Client: Which surface does my minibinder cover on its target, a DUF222 domain-containing protein from Actinomycetes?
Target: MTELATYEQQNMPAVPDGTGPTQAGESAMEKWAREARVISQVAESISKTSFAGALRGKPDEVTAVILAGNELGLKPMASLKAVDIIQGTPALRAHAMRGLVQAHGHEIELVESTSEHCVMRGRRKGSEAWQEVRWDLDRAAQLGLTDKSEWKKQRQTMLVARATGELCRLIASDVLHGMPYVAEELSGVAHAEIVPDRPALNIADLGGKDGAA
Starting binder: SIEEIEEIQKKLDKAFKKFKKKDNENGEELIDKALEYLAKFLKVEEDDEDEDDEENEELKEKYFKKIKEYLQKL

This is the structural model for those sequences.
Amino acid sequence: MTELATYEQQNMPAVPDGTGPTQAGESAMEKWAREARVISQVAESISKTSFAGALRGKPDEVTAVILAGNELGLKPMASLKAVDIIQGTPALRAHAMRGLVQAHGHEIELVESTSEHCVMRGRRKGSEAWQEVRWDLDRAAQLGLTDKSEWKKQRQTMLVARATGELCRLIASDVLHGMPYVAEELSGVAHAEIVPDRPALNIADLGGKDGAA
Amino acid sequence: SIEEIEEIQKKLDKAFKKFKKKDNENGEELIDKALEYLAKFLKVEEDDEDEDDEENEELKEKYFKKIKEYLQKL
Repeated sequence: MTELATYEQQNMPAVPDGTGPTQAGESAMEKWAREARVISQVAESISKTSFAGALRGKPDEVTAVILAGNELGLKPMASLKAVDIIQGTPALRAHAMRGLVQAHGHEIELVESTSEHCVMRGRRKGSEAWQEVRWDLDRAAQLGLTDKSEWKKQRQTMLVARATGELCRLIASDVLHGMPYVAEELSGVAHAEIVPDRPALNIADLGGKDGAA
Repeated sequence: SIEEIEEIQKKLDKAFKKFKKKDNENGEELIDKALEYLAKFLKVEEDDEDEDDEENEELKEKYFKKIKEYLQKL
């Protein structure tokens, strides 16, 4: 116990992510499961507070949010702002996906945004080639999107979300492993940067992630 | 113990409400630090199974105090 307690004190990660020290005789799978259980216990505590927002009383969904964010190098506060649960599946909000891709050194520019179209362009780090994505009402109508409530109320935001998701997949799909679609694509609900209930994603929160390949 | 965990949850709830009202620049970092020590506390609580261990109780008290210190800075 003393040696284990000292080891844990020195090497315990802030939020378990499966990269903490291995206990004696423990397989890699057993280590991951142990650390995930601690995350679940932390998430249960959060779920009993007002901080969980719409996820209050839903510890499994809070766990999924924190685990998903942790895989991307996000601390719990950043995860709760960046990730939504859509029918049990975690997904990044569009603005958080853009921030994550940019934090990895890729370039993203909003070229034009109106209530009728959105043009975004991006460039993978180290590439000289710009890739461009356009979303407009004709494209959305062909997919049956324009009849949906949020497309009627928040059209410009939904166009931006679609363009963001598509562009990020084109230039940085390796960054998005496991969460390739923005929450707005899966749910049809807008998450406007202008009036968030939570602070915007901070690049310092992303800078704690180790350099994944 | 269960009582300590419930007290921590109560303090977290108060801290989140205070943070949401003030938009404190350092508030997210303070809350994340408190959650870091909560994870350490819960890890010791989980591993304290065979014998009541005075060193484990001292660690839990240390982590509990750290949680309170970070939340009080909000």

Consultant: Its first two helices cover a largely helical face, including the target's greasy Val42, Ile46, Phe51, Pro76 and Met77 and its basic Arg37, Lys75 and Lys81. Structures and binding effects here are computed, not measured, and may be mistaken.

Client: The first design changes the binder's aspartate 32 to tyrosine, alanine 39 to leucine, lysine 43 to glutamate and asparagine 56 to tyrosine. What happens?

Consultant: Binder Asp32 hydrogen-bonds to the target's Met77 backbone, Ala39 grazes its Val38 and Val42, Lys43 touches its Met12, and Asn56 has no partner. The set is predicted to diminish binding sharply, leaving no reliable pose. Tyrosine may be too bulky to replace that short hydrogen bond.

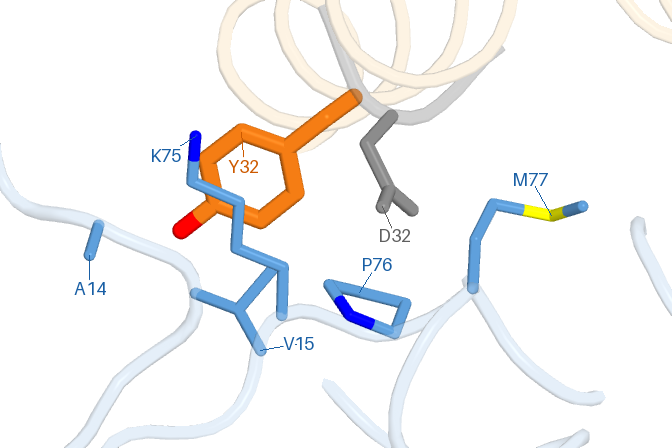
Aspartate 32 to tyrosine near target Lys75, Pro76 and Met77, with the old side chain gray, the new orange and target residues blue. Throughout, dashed lines are the polar contacts of just the one model drawn; some don't hold up in repeat predictions, and the text doesn't count them.

Client: And aspartate 13 to threonine, glutamate 28 to aspartate, glutamate 36 to lysine and glutamate 46 to lysine?

Consultant: In order, the originals hydrogen-bond to target Ser50, pair with Lys81, touch Ala14 and pair with Arg37. This design is predicted to diminish binding greatly, and its placement is uncertain. Lysine facing the target's Arg37 could turn attraction into repulsion.

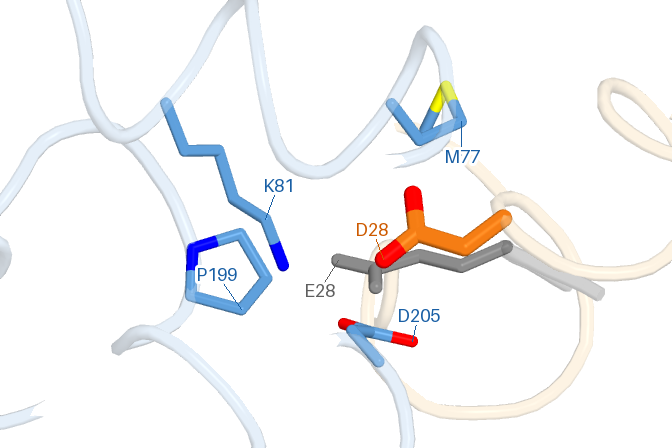
Glutamate 28 to aspartate, overlaid on the earlier pose near target Met77 and Lys81.

Client: What about lysine 40 to glutamate, lysine 43 to arginine and tyrosine 63 to phenylalanine?

Consultant: Both lysines touch target Met12, the second also lying near the like-charged Arg34; binder Tyr63 makes no contact. The trio is predicted to boost binding and becomes the current lead. The pose shifts, and the new arginine forms a salt bridge with target Glu35 and rests against Val38. That plausibly helps, as the other two new residues have no lasting partners.

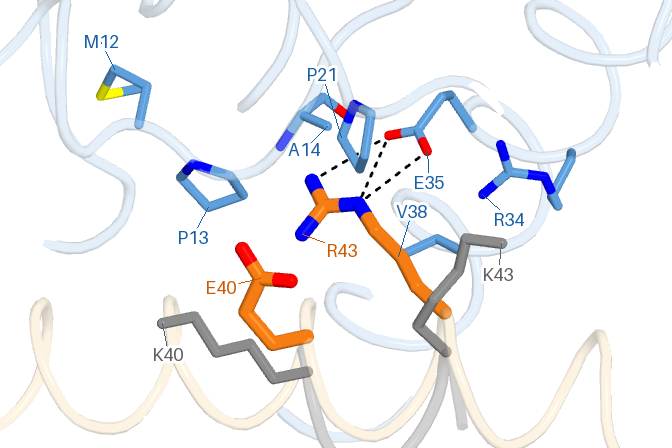
Lysine 43 to arginine and lysine 40 to glutamate near target Met12, Arg34, Glu35 and Val38.

Client: On that lead, aspartate 23 to valine, glutamate 29 to leucine, leucine 38 to valine and aspartate 47 to phenylalanine?

Consultant: Only binder Leu38 has a partner, target Val42. The combination is predicted to diminish binding. In a different pose, the shorter side chain meets target Val38 and Gln41, while binder Leu29 reaches target Leu4. These contacts don't explain the decline.

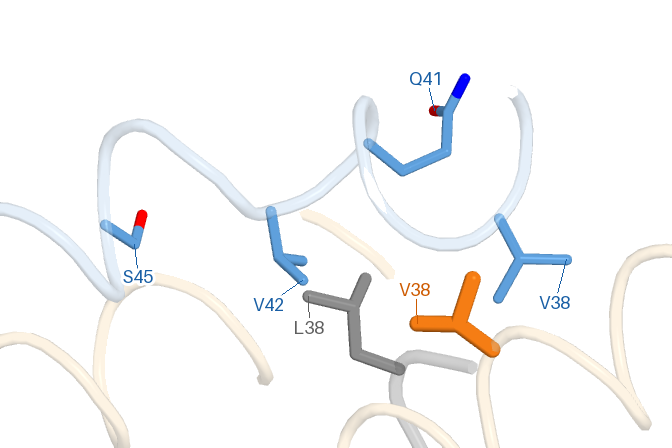
Leucine 38 to valine near target Val38, Gln41 and Val42.

Client: How about glutamine 9 to phenylalanine, glutamate 36 to asparagine, alanine 39 to leucine and aspartate 47 to methionine?

Consultant: Binder Gln9 hydrogen-bonds to target Ser45, Glu36 pairs with target Lys75, Ala39 skims target Val38 and Val42, and Asp47 is free. Together, the substitutions are predicted to boost binding, making this the current lead. As the pose adjusts, the phenylalanine covers target Val42, Ser45 and Ile46, the asparagine meets Lys75 and Pro76, the leucine Ile39 and Pro76, and the methionine Gln23. Burying more greasy surface probably outweighs the lost polar bonds.

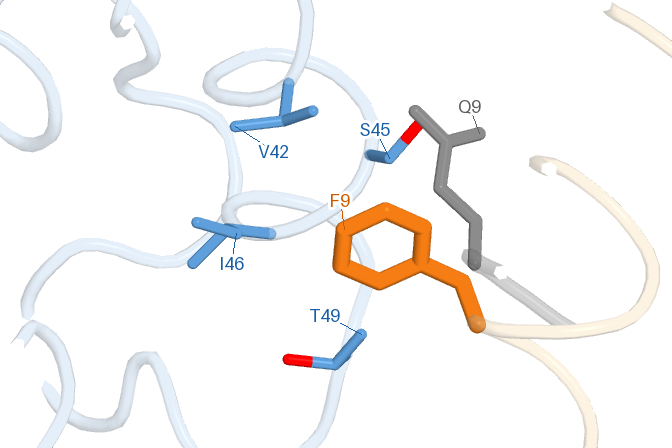
Glutamine 9 to phenylalanine, overlaid on the new pose near target Val42, Ser45 and Ile46.

Client: Then lysine 33 to tryptophan, leucine 38 to lysine and arginine 43 to tyrosine?

Consultant: The first two touch target Lys75 and Val42, respectively; the arginine bonds with target Glu35 and Asn70. This is predicted to diminish binding severely, with no dependable pose. Losing a salt bridge and putting charge beside a valine are both plausible causes.

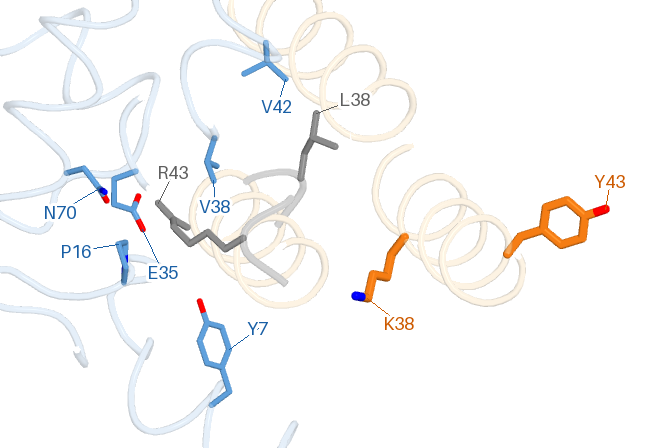
Arginine 43 to tyrosine and leucine 38 to lysine, overlaid on the earlier pose near target Glu35, Val42 and Asn70.

Client: Suppose we take asparagine 36 to lysine, glutamate 40 to lysine, arginine 43 to lysine and phenylalanine 63 to tyrosine?

Consultant: The asparagine lies against target Lys75 and Pro76, the arginine pairs with target Glu35, and the others are unengaged. The design is predicted to diminish binding. Binder Lys36 loses target Pro76, while binder Lys43 hydrogen-bonds to target Thr19 and Arg34 but lacks the salt bridge. Arginine's broader charged tip may suit that site better.

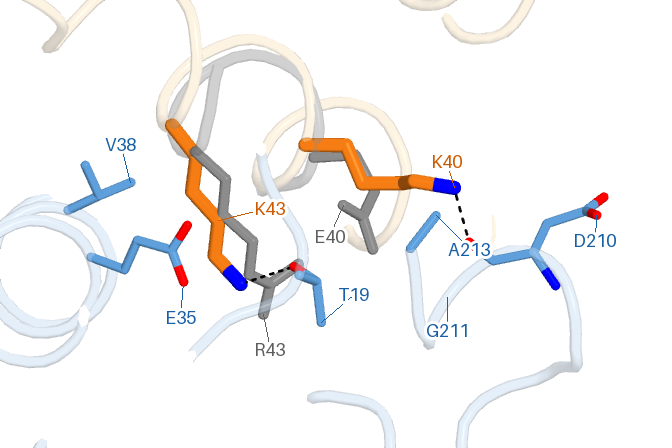
Arginine 43 to lysine and glutamate 40 to lysine, overlaid on the new pose near target Thr19, Glu35 and Val38.

Client: And leucine 12 to tryptophan, glutamate 46 to tryptophan and phenylalanine 63 to valine?

Consultant: The leucine touches target Phe51, the glutamate bonds with target Arg37 and Gln41, and the phenylalanine has no partner. These are predicted to diminish binding heavily, and no convincing pose emerges. Two large rings may crowd the interface, and one removes a charge pair.

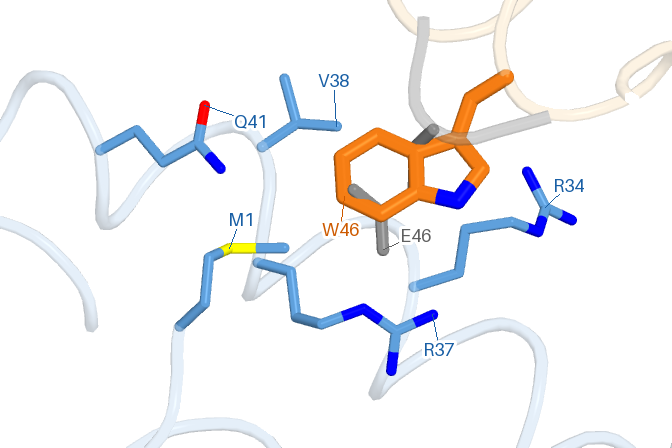
Glutamate 46 to tryptophan near target Arg34, Arg37 and Gln41.

Client: What of asparagine 36 to glutamate, glutamate 40 to lysine, arginine 43 to lysine and glutamine 72 to asparagine?

Consultant: Again, only binder Asn36 and Arg43 have partners, including target Pro76 and Glu35, respectively. The group is predicted to diminish binding steeply. Binder Glu36 touches target Val15 instead of Lys75 and Pro76, and binder Lys43 again makes no salt bridge. Both sites probably loosen.

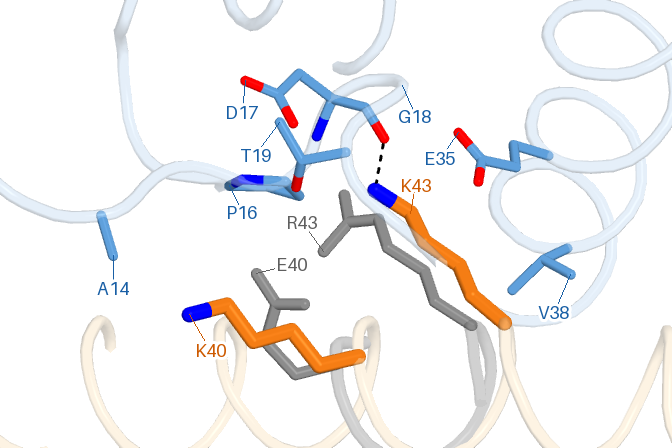
Arginine 43 to lysine and glutamate 40 to lysine near target Thr19, Glu35 and Val38.

Client: Glutamate 40 to threonine, leucine 42 to isoleucine and phenylalanine 63 to valine?

Consultant: Just the leucine makes contact, with target Gln41. Binding is predicted to stay about the same, so the current lead stands. Isoleucine keeps that contact and adds target Val38, apparently a fair exchange between similar side chains. The other positions remain unengaged.

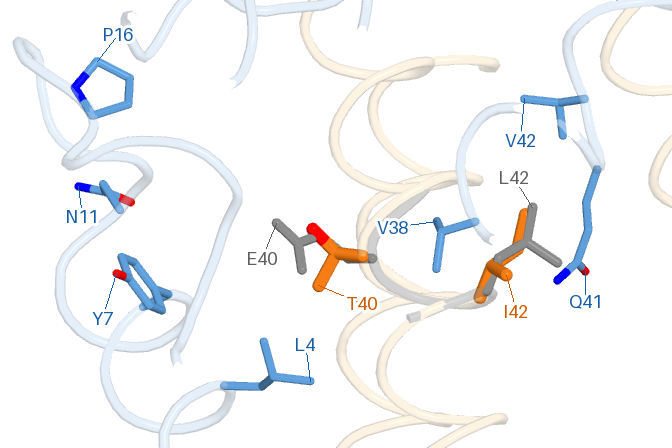
Leucine 42 to isoleucine and glutamate 40 to threonine near target Val38 and Gln41.

Client: How do phenylalanine 9 to arginine, glutamate 40 to lysine, leucine 42 to histidine and valine 44 to alanine fare?

Consultant: The phenylalanine covers target Val42, Ser45 and Ile46, the leucine touches target Gln41, and the rest lack partners. They are predicted to diminish binding drastically, with no trustworthy pose. A charge on that greasy patch is a likely cause.

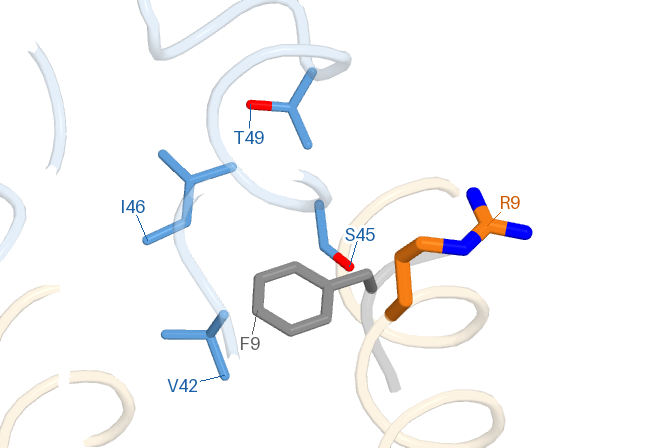
Phenylalanine 9 to arginine, overlaid on the earlier pose near target Val42, Ser45 and Ile46.

Client: And asparagine 36 to glutamate, glutamate 40 to lysine and methionine 47 to glutamate?

Consultant: The asparagine meets target Lys75 and Pro76, the methionine meets target Gln23, and binder Glu40 is free. This too is predicted to diminish binding greatly, leaving the pose unresolved. Earlier leads carry glutamate at binder position 36, but the shifted arrangement may prefer a smaller, neutral residue.

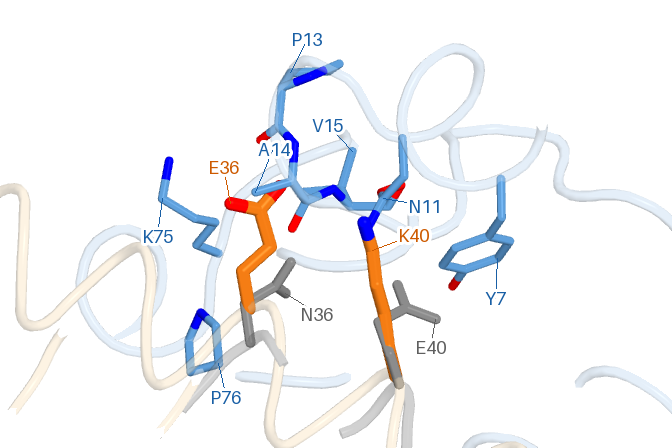
Asparagine 36 to glutamate and glutamate 40 to lysine, overlaid on the earlier pose near target Lys75 and Pro76.

Client: What about lysine 33 to glutamate, glutamate 40 to lysine, valine 44 to alanine and phenylalanine 64 to leucine?

Consultant: Only binder Lys33 makes contact, against the like-charged target Lys75. The design is predicted to boost binding and becomes the current lead. Binder Glu33 now forms a salt bridge with that lysine, the likeliest explanation, since the other three stay off the target. Binder Arg43 also gains a hydrogen bond to the target's Thr19 backbone.

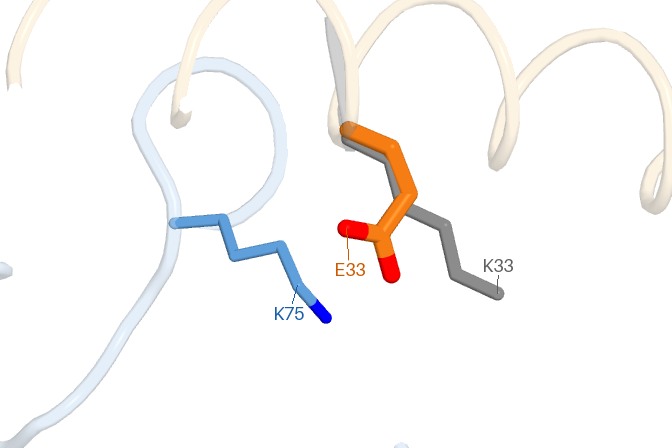
Lysine 33 to glutamate, overlaid on the new pose beside target Lys75.

Client: From there, aspartate 13 to glutamine, glutamate 29 to aspartate, leucine 39 to phenylalanine and arginine 43 to tyrosine?

Consultant: Their target partners include, in order, Ser50, Lys75, Ile39 and Glu35. The set is predicted to diminish binding sharply, without a credible pose. Tyrosine cannot keep arginine's salt bridge, and phenylalanine may overfill the leucine's space.

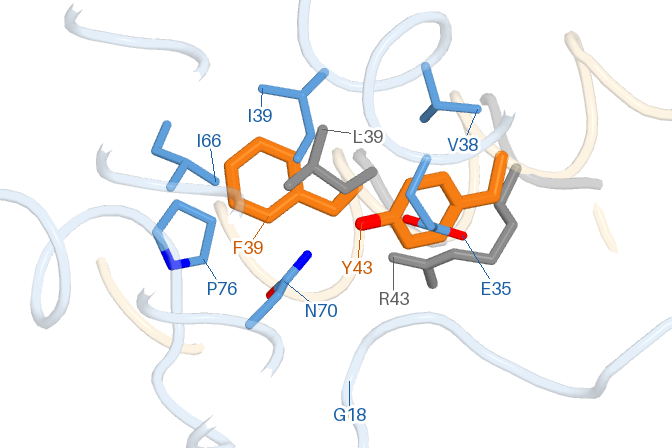
Arginine 43 to tyrosine and leucine 39 to phenylalanine, overlaid on the earlier pose near target Glu35, Ile39 and Pro76.

Client: And phenylalanine 9 to tryptophan, aspartate 13 to threonine, glutamate 46 to aspartate and methionine 47 to alanine?

Consultant: In order, they cover the target's patch from Val42 to Phe51, hydrogen-bond to Ser50, pair with Arg37 and touch Gln23. The substitutions are predicted to diminish binding. Binder Asp46 keeps the salt bridge, but the tryptophan misses target Phe51, the threonine loses Ser50, and the alanine only brushes Gln23. A weaker hold by the binder's first helix may be responsible.

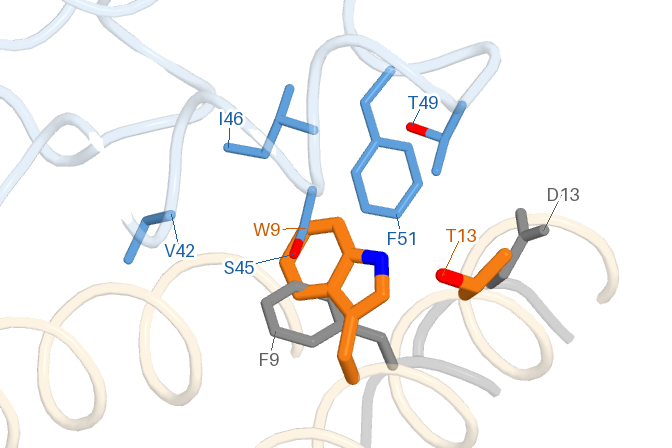
Phenylalanine 9 to tryptophan and aspartate 13 to threonine, overlaid on the new pose near target Val42, Ile46, Thr49 and Phe51.

Client: Which design is best overall?

Consultant: The one introducing binder Glu33, which is predicted to boost binding greatly over the start.
Final binder: SIEEIEEIFKKLDKAFKKFKKKDNENGEELIDEALNYLLKFLRAEEMDEDEDDEENEELKEKFLKKIKEYLQKL

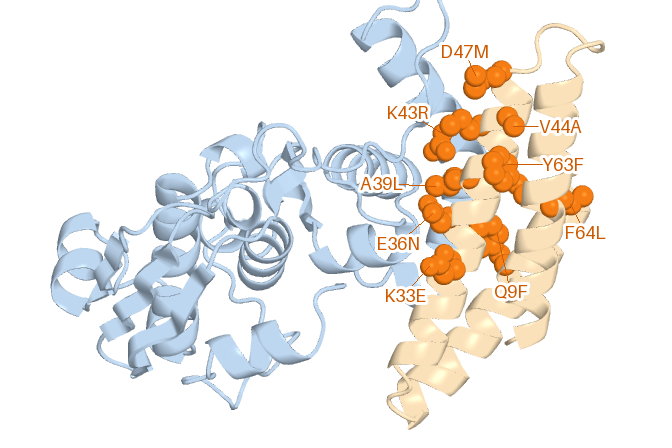
The final complex, with the target pale blue, the binder pale orange and side chains differing from the start as orange spheres.

Client: So what does this target want?

Consultant: No substitution appears alone, so individual credit is inferred. The predictions favor hydrophobic binder residues (Phe9, Leu12, Phe16, Ile31, Leu35, Leu39) over the target's Ile39, Val42, Ile46, Phe51, Pro76 and Met77, with a compact, neutral Asn36 beside target Pro76.

Around that core, they favor binder Asp13 and Asp32 for hydrogen bonds to target Ser50 and the Met77 backbone. Binder Glu28 complements target Lys81, Glu29 and Glu33 complement Lys75, and Glu46 complements Arg37, while binder Arg43 pairs with target Glu35. The predictions argue against charge on the greasy patch, bulky rings replacing these polar anchors, and lysines facing the target's basic residues.